Researcher: The target is a nucleotidyltransferase substrate binding protein from Eubacteriales, paired with a 64-residue minibinder.

Target sequence: MLQKIEHYISALAQLEQAVAIYQKSQQDALYRDGLIQRFEFTVELAWKSIKEYLEDQGSTTPIATPRAVLKEAFAAGVIQDAEEWNKIITARNITSHVYDEKTAEDVAAQICNDFLPLLKALGKFYCD

Starting binder: GEDEARQRQIAQLRRVVEKFQRMRERARRRIEAGDEPQLEANQEKFAFASANIAGLKARIRQLQ

Modelled complex:
């Protein structure tokens, strides 16, 4: 298994655990903040692992940006919903800056409800 | 420039590490004090904070 893919699968497992704990905690602010940090790391590894995978499959496109990697991933059938993946990148960019409590709550809800299934689908792709 | 941006990122990550270090320390104290009704919750907080601290420290090392 390629190195970035191994790191992604490990980060995804930690994110899944954080989502479960956060939801059980009735949205505790410290668990929320930890969840967001794990999300940031998982998303970074998502696009980097996809890039590594595509290069291993023979891609010669010089791809330097997360959105460009995701576009090629969609074309290659690695991911299925490019629009939702673009929302993941937007949310990750938001969390890399200082943000207020309302923004943190909204992003955490998106991670739990909208983004985690997509991140899990990528993990399943690598393992199938 | 680039070095200043990297140092600001490191400083921000260290502040987040400190937040989780405090969470972990509070959980540790409650476990040692024998707060049995909250033992499982405090063990969970300790483990959660520990995992985030490890990940954040690894990110800081990559930037240095």
């Amino acid at each position: 298994m390629l190195q970035k893919i191994e790191h992604y699968i490990s980060a995804l497992a930690q994110l899944e655990q954080a989502v479960a704990i956060y939801q059980k905690s009735q949205q505790d602010a410290l668990y929320r903040d930890g969840l967001i940090q794990r999300f940031e790391f998982t998303v970074e590894l998502a696009w980097k692992s996809i890039k590594e995978y595509l290069e291993d499959q023979g891609s010669t496109t010089p791809i330097a940006t997360p959105r460009a990697v995701l576009k090629e991933a969609f074309a290659a059938g690695v991911i299925q919903d490019a629009e939702e993946w673009n929302k993941i990148i937007t949310a990750r960019n938001i969390t890399s800056h200082v943000y207020d409590e309302k923004t943190a709550e909204d992003v955490a809800a998106q991670i739990c409800n909208d983004f985690l299934p997509l991140l899990k689908a990528l993990g399943k792709f690598y393992c199938d | 420039g680039e070095d200043e941006a990297r140092q600001r990122q490191i400083a921000q990550l260290r502040r987040v590490v400190e937040k989780f270090q405090r969470m972990r320390e509070r959980a540790r104290r409650r476990i040692e004090a024998g707060d049995e009704p909250q033992l499982e919750a405090n063990q969970e907080k300790f483990a959660f904070a520990s995992a985030n601290i490890a990940g954040l420290k690894a990110r800081i090392r990559q930037l240095q």

Where does the binder sit?

Modeller: On a largely helical face, where the target's Ile21, Leu30, Tyr31 and Gly34 lie beside the polar Asp33, Gln37 and Arg38. Both binder helices meet it. All structures and outcomes here come from computation, not measurement.

Researcher: Call the best binder so far the template. What does Glu44Ala do in its second helix?

Modeller: Predicted affinity rises, and this mutant becomes the template. Alanine gives up a salt bridge to target Lys24 but stays against Ile21 and adds Gln17. A small nonpolar side chain may fit better here, though contacts elsewhere also change.

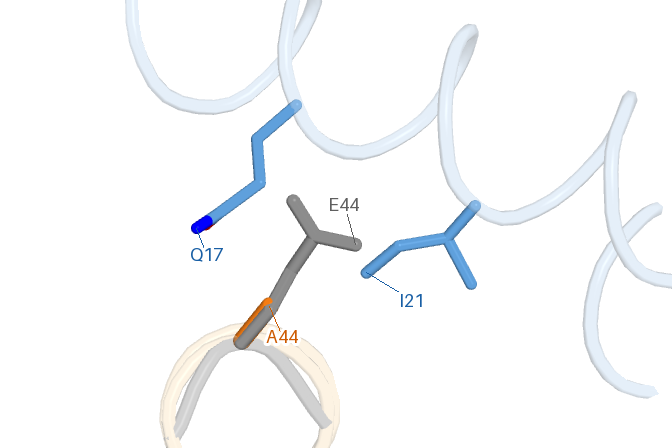
Glu44Ala, with the old binder overlaid on the new pose: old side chain gray, new orange, and target Gln17 and Ile21 blue. Only one of the repeated predictions is pictured each time, with dashes for its possible hydrogen bonds; some don't hold up in repeat predictions, and the text doesn't count them.

Researcher: What about Phe20His, Asn52Ala and Arg59Leu together?

Modeller: They come out far behind in the prediction, with no reliable placement. Phe20, in the first helix, rested on target Leu30, while Asn52 hydrogen-bonded to target Gln37 and Arg38. Alanine cannot make those side-chain bonds, but no single mutation can be blamed.

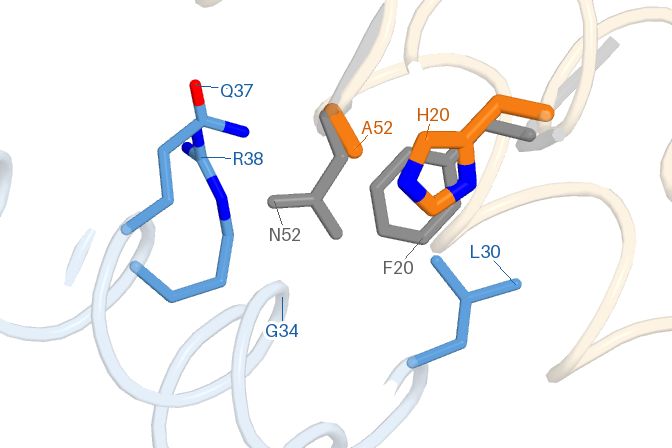
Asn52Ala and Phe20His on the earlier pose, with target Leu30, Gly34, Gln37 and Arg38.

Researcher: And Gly55Ala, in the second helix?

Modeller: Predicted affinity falls sharply, and the pose becomes uncertain. Glycine only grazed target Gln37 and Arg38, though there may be no room for an added methyl group.

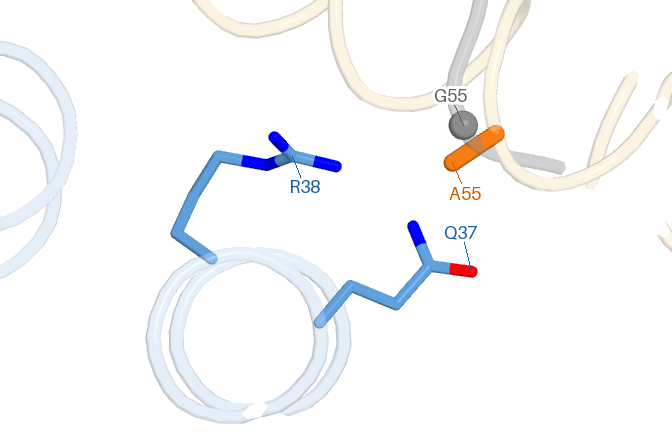
Gly55Ala beside target Gln37 and Arg38.

Researcher: How do Met23Asp, Leu56Asn and Arg59Glu fare?

Modeller: Predicted affinity is much lower, without a dependable pose. Met23 covered target Leu30 and Tyr31, and Leu56 leaned on target Gln37. Polar replacements plausibly spoil that packing, although the charge reversal could also contribute.

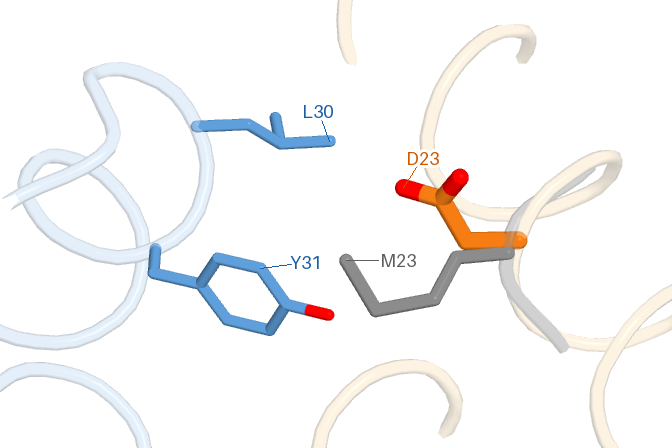
Met23Asp on the earlier pose, with target Leu30 and Tyr31.

Researcher: Met23Arg alone, in the first helix?

Modeller: It is predicted to diminish binding greatly. Arginine still meets target Leu30 and Tyr31 and adds a salt bridge to Asp28. Placing a charge against that hydrophobic patch may cost more than the bridge returns.

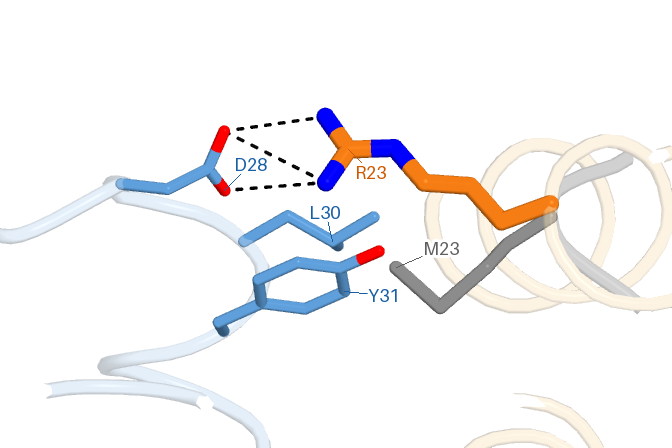
Met23Arg with target Asp28, Leu30 and Tyr31.

Researcher: What happens with Asn52Leu?

Modeller: It comes out ahead in the prediction and joins the template. Leucine loses the hydrogen bonds to target Gln37 and Arg38 but still lies against Gly34 and Arg38. Glycine leaves an exposed stretch of helix that may favor nonpolar cover. The binder also shifts, bringing its Phe20 onto target Asp33 and Gln37, and its Lys45 into a salt bridge with target Asp28.

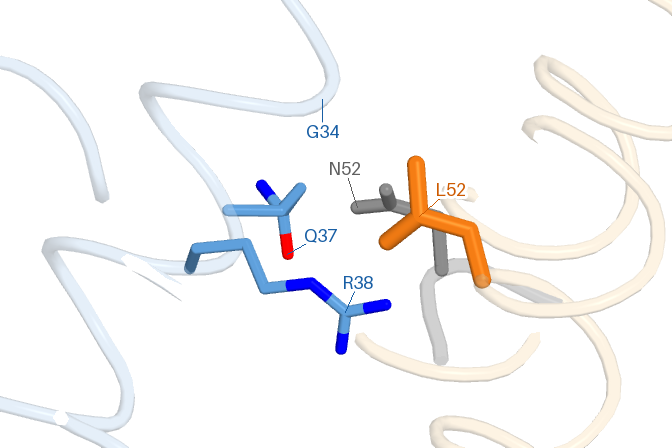
Asn52Leu with target Gly34, Gln37 and Arg38.

Researcher: And Lys45Tyr, in the second helix?

Modeller: Predicted affinity falls steeply, leaving no trustworthy pose. Lysine paired with target Asp28 and touched Leu30 and Tyr31. Neutral tyrosine cannot keep the salt bridge, a likely cost.

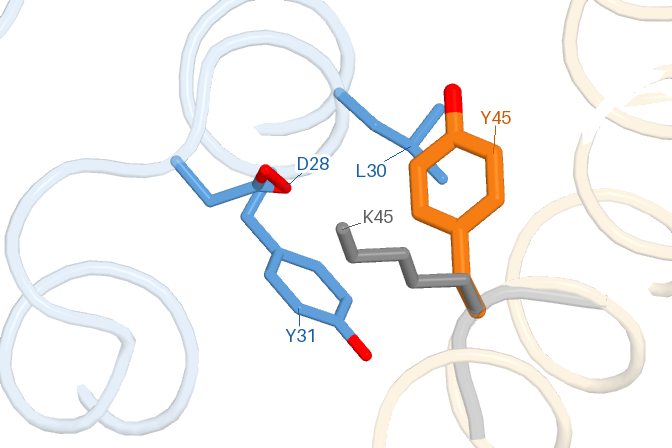
Lys45Tyr on the earlier pose, with target Asp28, Leu30 and Tyr31.

Researcher: What does Phe20Met do?

Modeller: Predicted affinity is about the same, so the template keeps phenylalanine. Methionine holds target Leu30 and Asp33 but loses Gly34 and Gln37. New contacts from the binder's first helix to target Ser96, His97 and Val98 may compensate.

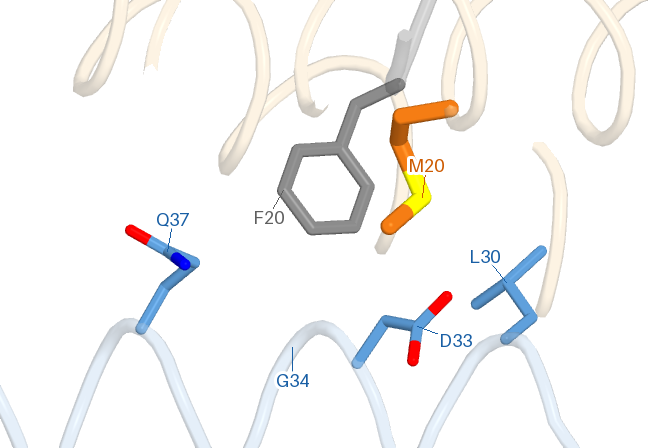
Phe20Met with target Leu30, Asp33, Gly34 and Gln37.

Researcher: Ala41Met, Phe48Met and Arg59Tyr?

Modeller: That mutant comes out far behind in the prediction and cannot be placed reliably. It removes the Phe48 ring from target Ile21, Leu30, Tyr31 and Gly34, along with Arg59's salt bridge to the target's Glu44. Either loss could matter.

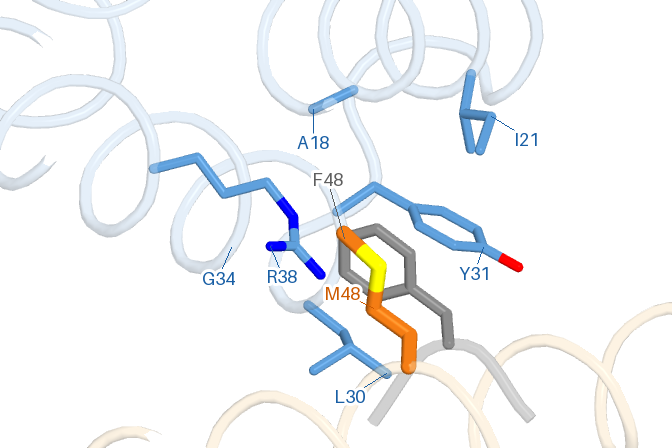
Phe48Met with target Ile21, Leu30, Tyr31 and Gly34.

Researcher: How about Ala41Tyr, Phe48Gln and Leu52Tyr?

Modeller: Together they are predicted to diminish binding severely. Tyr41 gains a hydrogen bond to target Asp28 and Tyr52 reaches target Leu30, but Gln48 loses target Ile21 and Gly34. The additions may not replace the phenylalanine's fit.

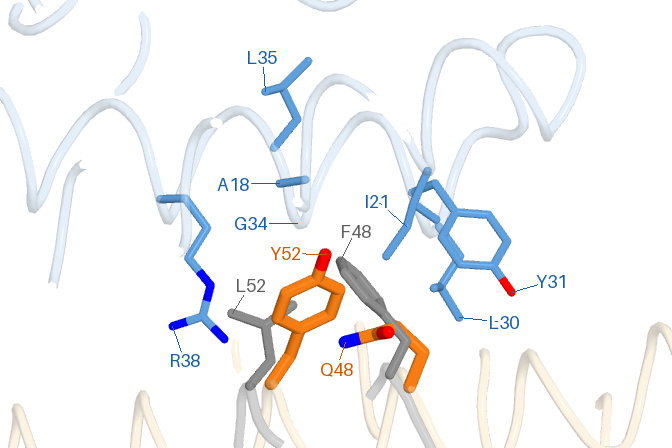
Phe48Gln and Leu52Tyr with target Ile21, Leu30, Tyr31, Gly34 and Arg38.

Researcher: And Phe20Leu, Lys45Ala and Arg59Glu?

Modeller: Predicted affinity is far lower, with no settled pose. The mutations remove an aromatic ring and the positive partners of target Asp28 and Glu44. The new glutamate might also repel the latter.

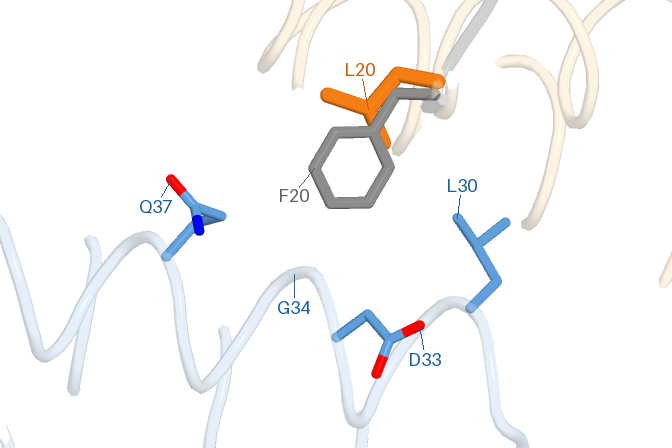
Phe20Leu on the earlier pose, with target Leu30, Asp33, Gly34 and Gln37.

Researcher: What about Gln12Arg, Met23Trp and Lys45Arg?

Modeller: They are predicted to boost binding, and all three enter the template. Gln12, in the first helix, only brushed target Ser96; arginine rests against it and forms a salt bridge with target Glu40. Trp23 extends the packing from target Leu30 to Ala29. Arg45 keeps target Asp28 and Leu30 but loses Tyr31. The gain belongs to the set.

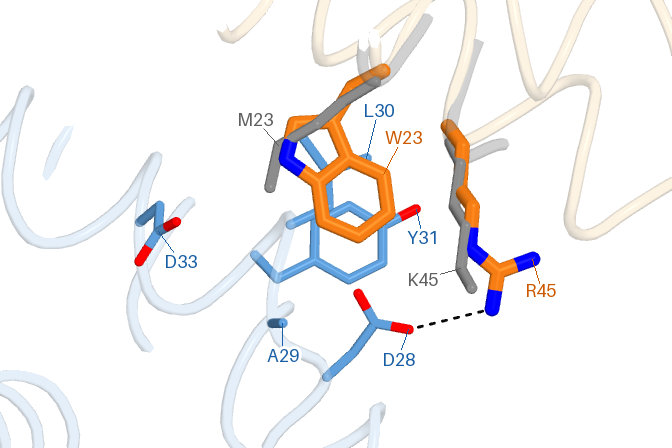
Lys45Arg and Met23Trp with target Asp28, Ala29, Leu30 and Tyr31.

Researcher: How does Arg45Tyr fare?

Modeller: Predicted affinity falls a long way. The binder adopts a different pose, with tyrosine against target Ile21 and Tyr31 and the Asp28 bridge gone. That again suggests this position needs positive charge.

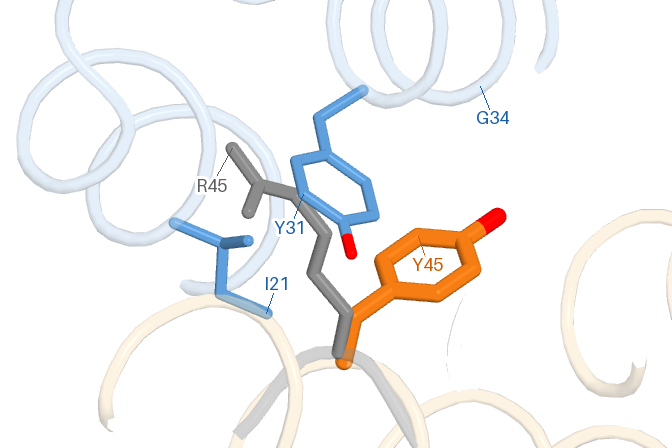
Arg45Tyr, with the old binder overlaid on the new pose, beside target Ile21, Tyr31 and Gly34.

Researcher: Arg12Leu, Val16Pro and Phe48Leu?

Modeller: They come out far behind in the prediction. Leu12 loses the bridge to target Glu40, Pro16 scarcely reaches target Gln37, and Leu48 retains only target Tyr31. Proline may also distort the first helix.

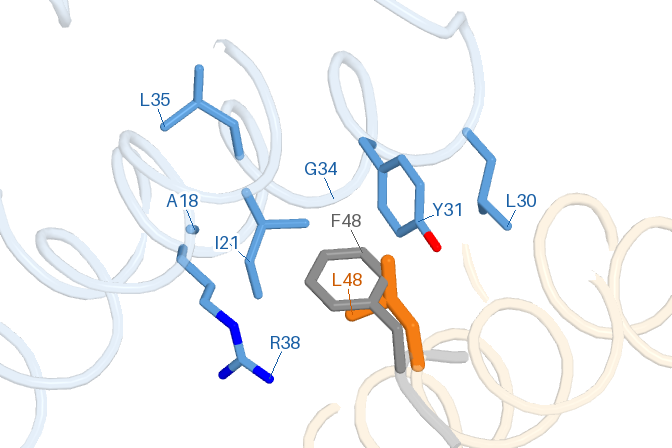
Phe48Leu with target Ile21, Leu30, Tyr31 and Gly34.

Researcher: And Arg45Lys?

Modeller: Predicted affinity is essentially unchanged, and the template keeps arginine. Lysine preserves the bridge to target Asp28 and regains Tyr31. Either base appears to serve, so the earlier gain probably came from Arg12, Trp23 or both.

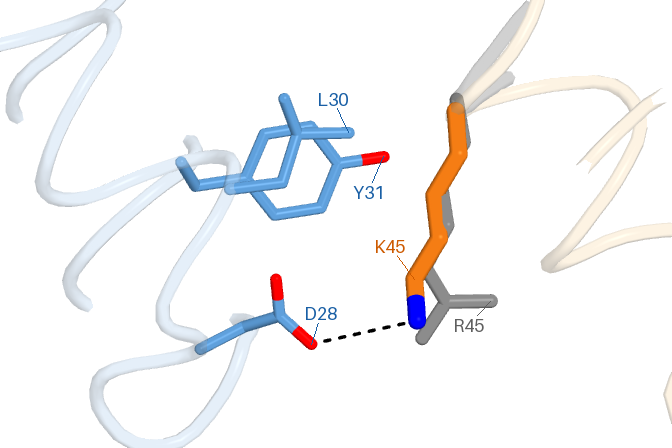
Arg45Lys with target Asp28, Leu30 and Tyr31.

Researcher: What does Arg59Leu do alone, near the second helix's end?

Modeller: Predicted affinity is lower. Leucine still touches target Phe41 but cannot pair with Glu44, suggesting that the charge adds something beyond packing.

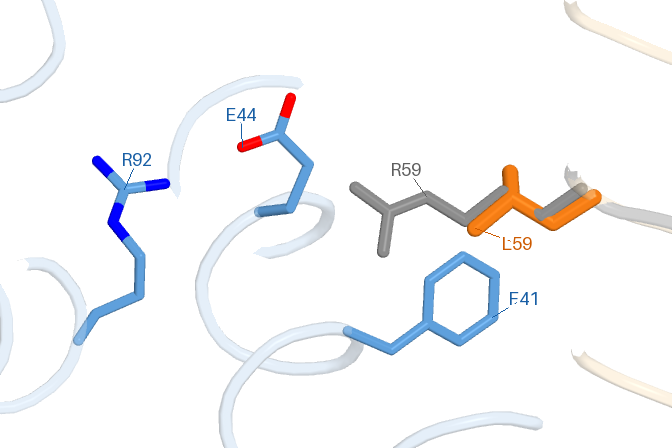
Arg59Leu with target Phe41, Glu44 and Arg92.

Researcher: How about Arg45Lys, Phe48Leu and Leu56Tyr?

Modeller: Predicted affinity falls heavily, and no convincing pose emerges. Lys45 was tolerated alone, so suspicion rests on losing the Phe48 ring or enlarging Leu56, which only skimmed target Gln37.

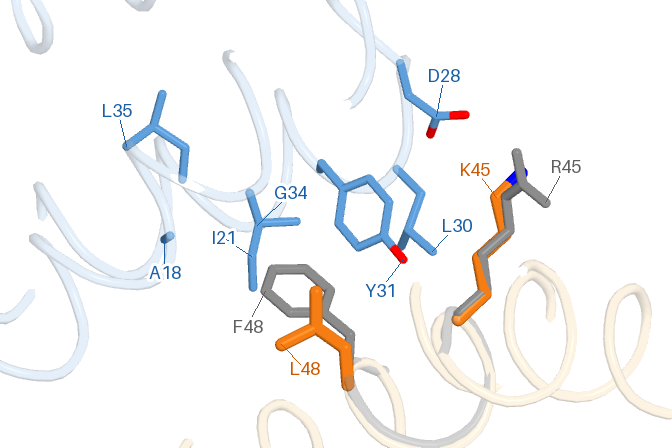
Phe48Leu and Arg45Lys on the earlier pose, with target Ile21, Asp28, Leu30, Tyr31 and Gly34.

Researcher: And Leu52Glu?

Modeller: It comes out behind in the prediction. Glutamate forms a salt bridge with target Arg38 but gives up leucine's packing against Gly34 and Arg38. Nonpolar cover seems worth more here.

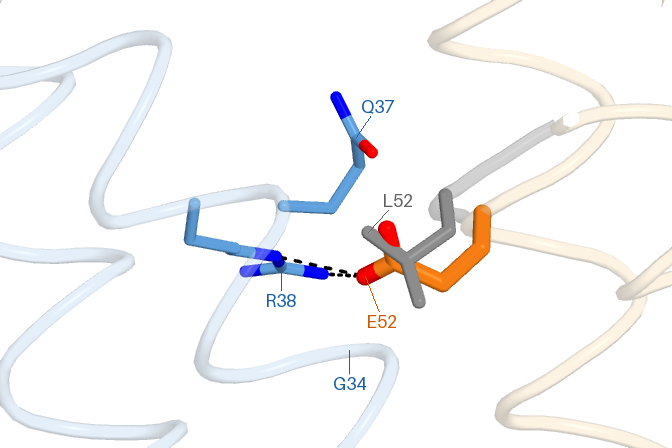
Leu52Glu with target Gly34, Gln37 and Arg38.

Researcher: What happens with Phe20Met, Leu52Lys and Arg59Tyr?

Modeller: Predicted affinity is much lower, with the placement unresolved. Met20 was tolerated earlier, so likelier causes are Lys52 repelling target Arg38 and Tyr59 losing the bridge to target Glu44.

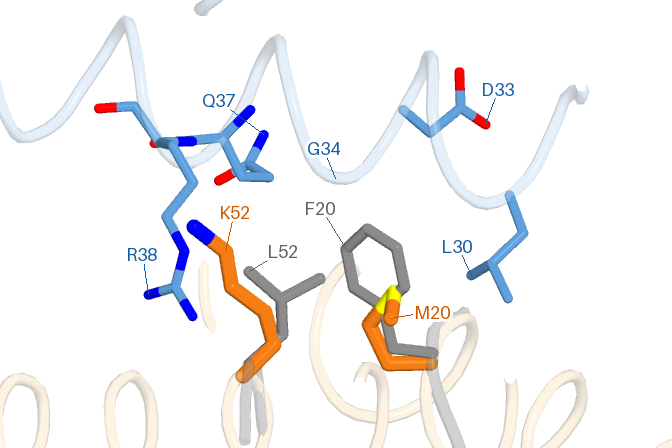
Leu52Lys and Phe20Met on the earlier pose, with target Leu30, Asp33, Gly34, Gln37 and Arg38.

Researcher: Which design is best overall?

Modeller: The template carrying Gln12Arg, Met23Trp, Glu44Ala, Lys45Arg and Asn52Leu. Its predicted affinity is far higher than the starting binder's, and its interface is modelled with confidence.

Final binder: GEDEARQRQIARLRRVVEKFQRWRERARRRIEAGDEPQLEANQARFAFASALIAGLKARIRQLQ

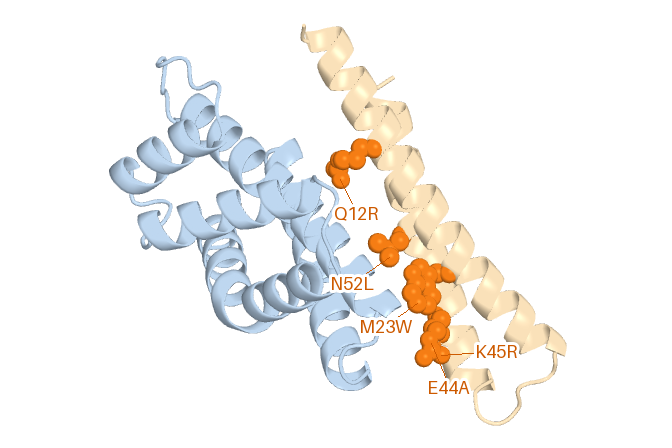
The final complex, target pale blue and binder pale orange, with side chains that differ from the start as orange spheres.

Researcher: So what does this target want from a binder?

Modeller: The predictions favor a hydrophobic centre, with binder Phe20, Trp23, Phe48 and Leu52 covering the target's surface around Leu30, Tyr31 and Gly34. Methionine also serves at 20. Phenylalanine looks preferred at 48, though it was only replaced alongside other mutations.

Around that centre, they favor positive side chains: binder Arg12, Lys19, Arg45 and Arg59 pair with target Glu40, Asp33, Asp28 and Glu44 respectively, and lysine does about as well at 45. Small residues suit two binder positions, alanine at 44 and glycine at 55. The predictions argue against charge at binder positions 23 and 52, tyrosine at 45, and removing the positive charge at 59. A new salt bridge is not expected to help if it comes at the expense of the hydrophobic centre.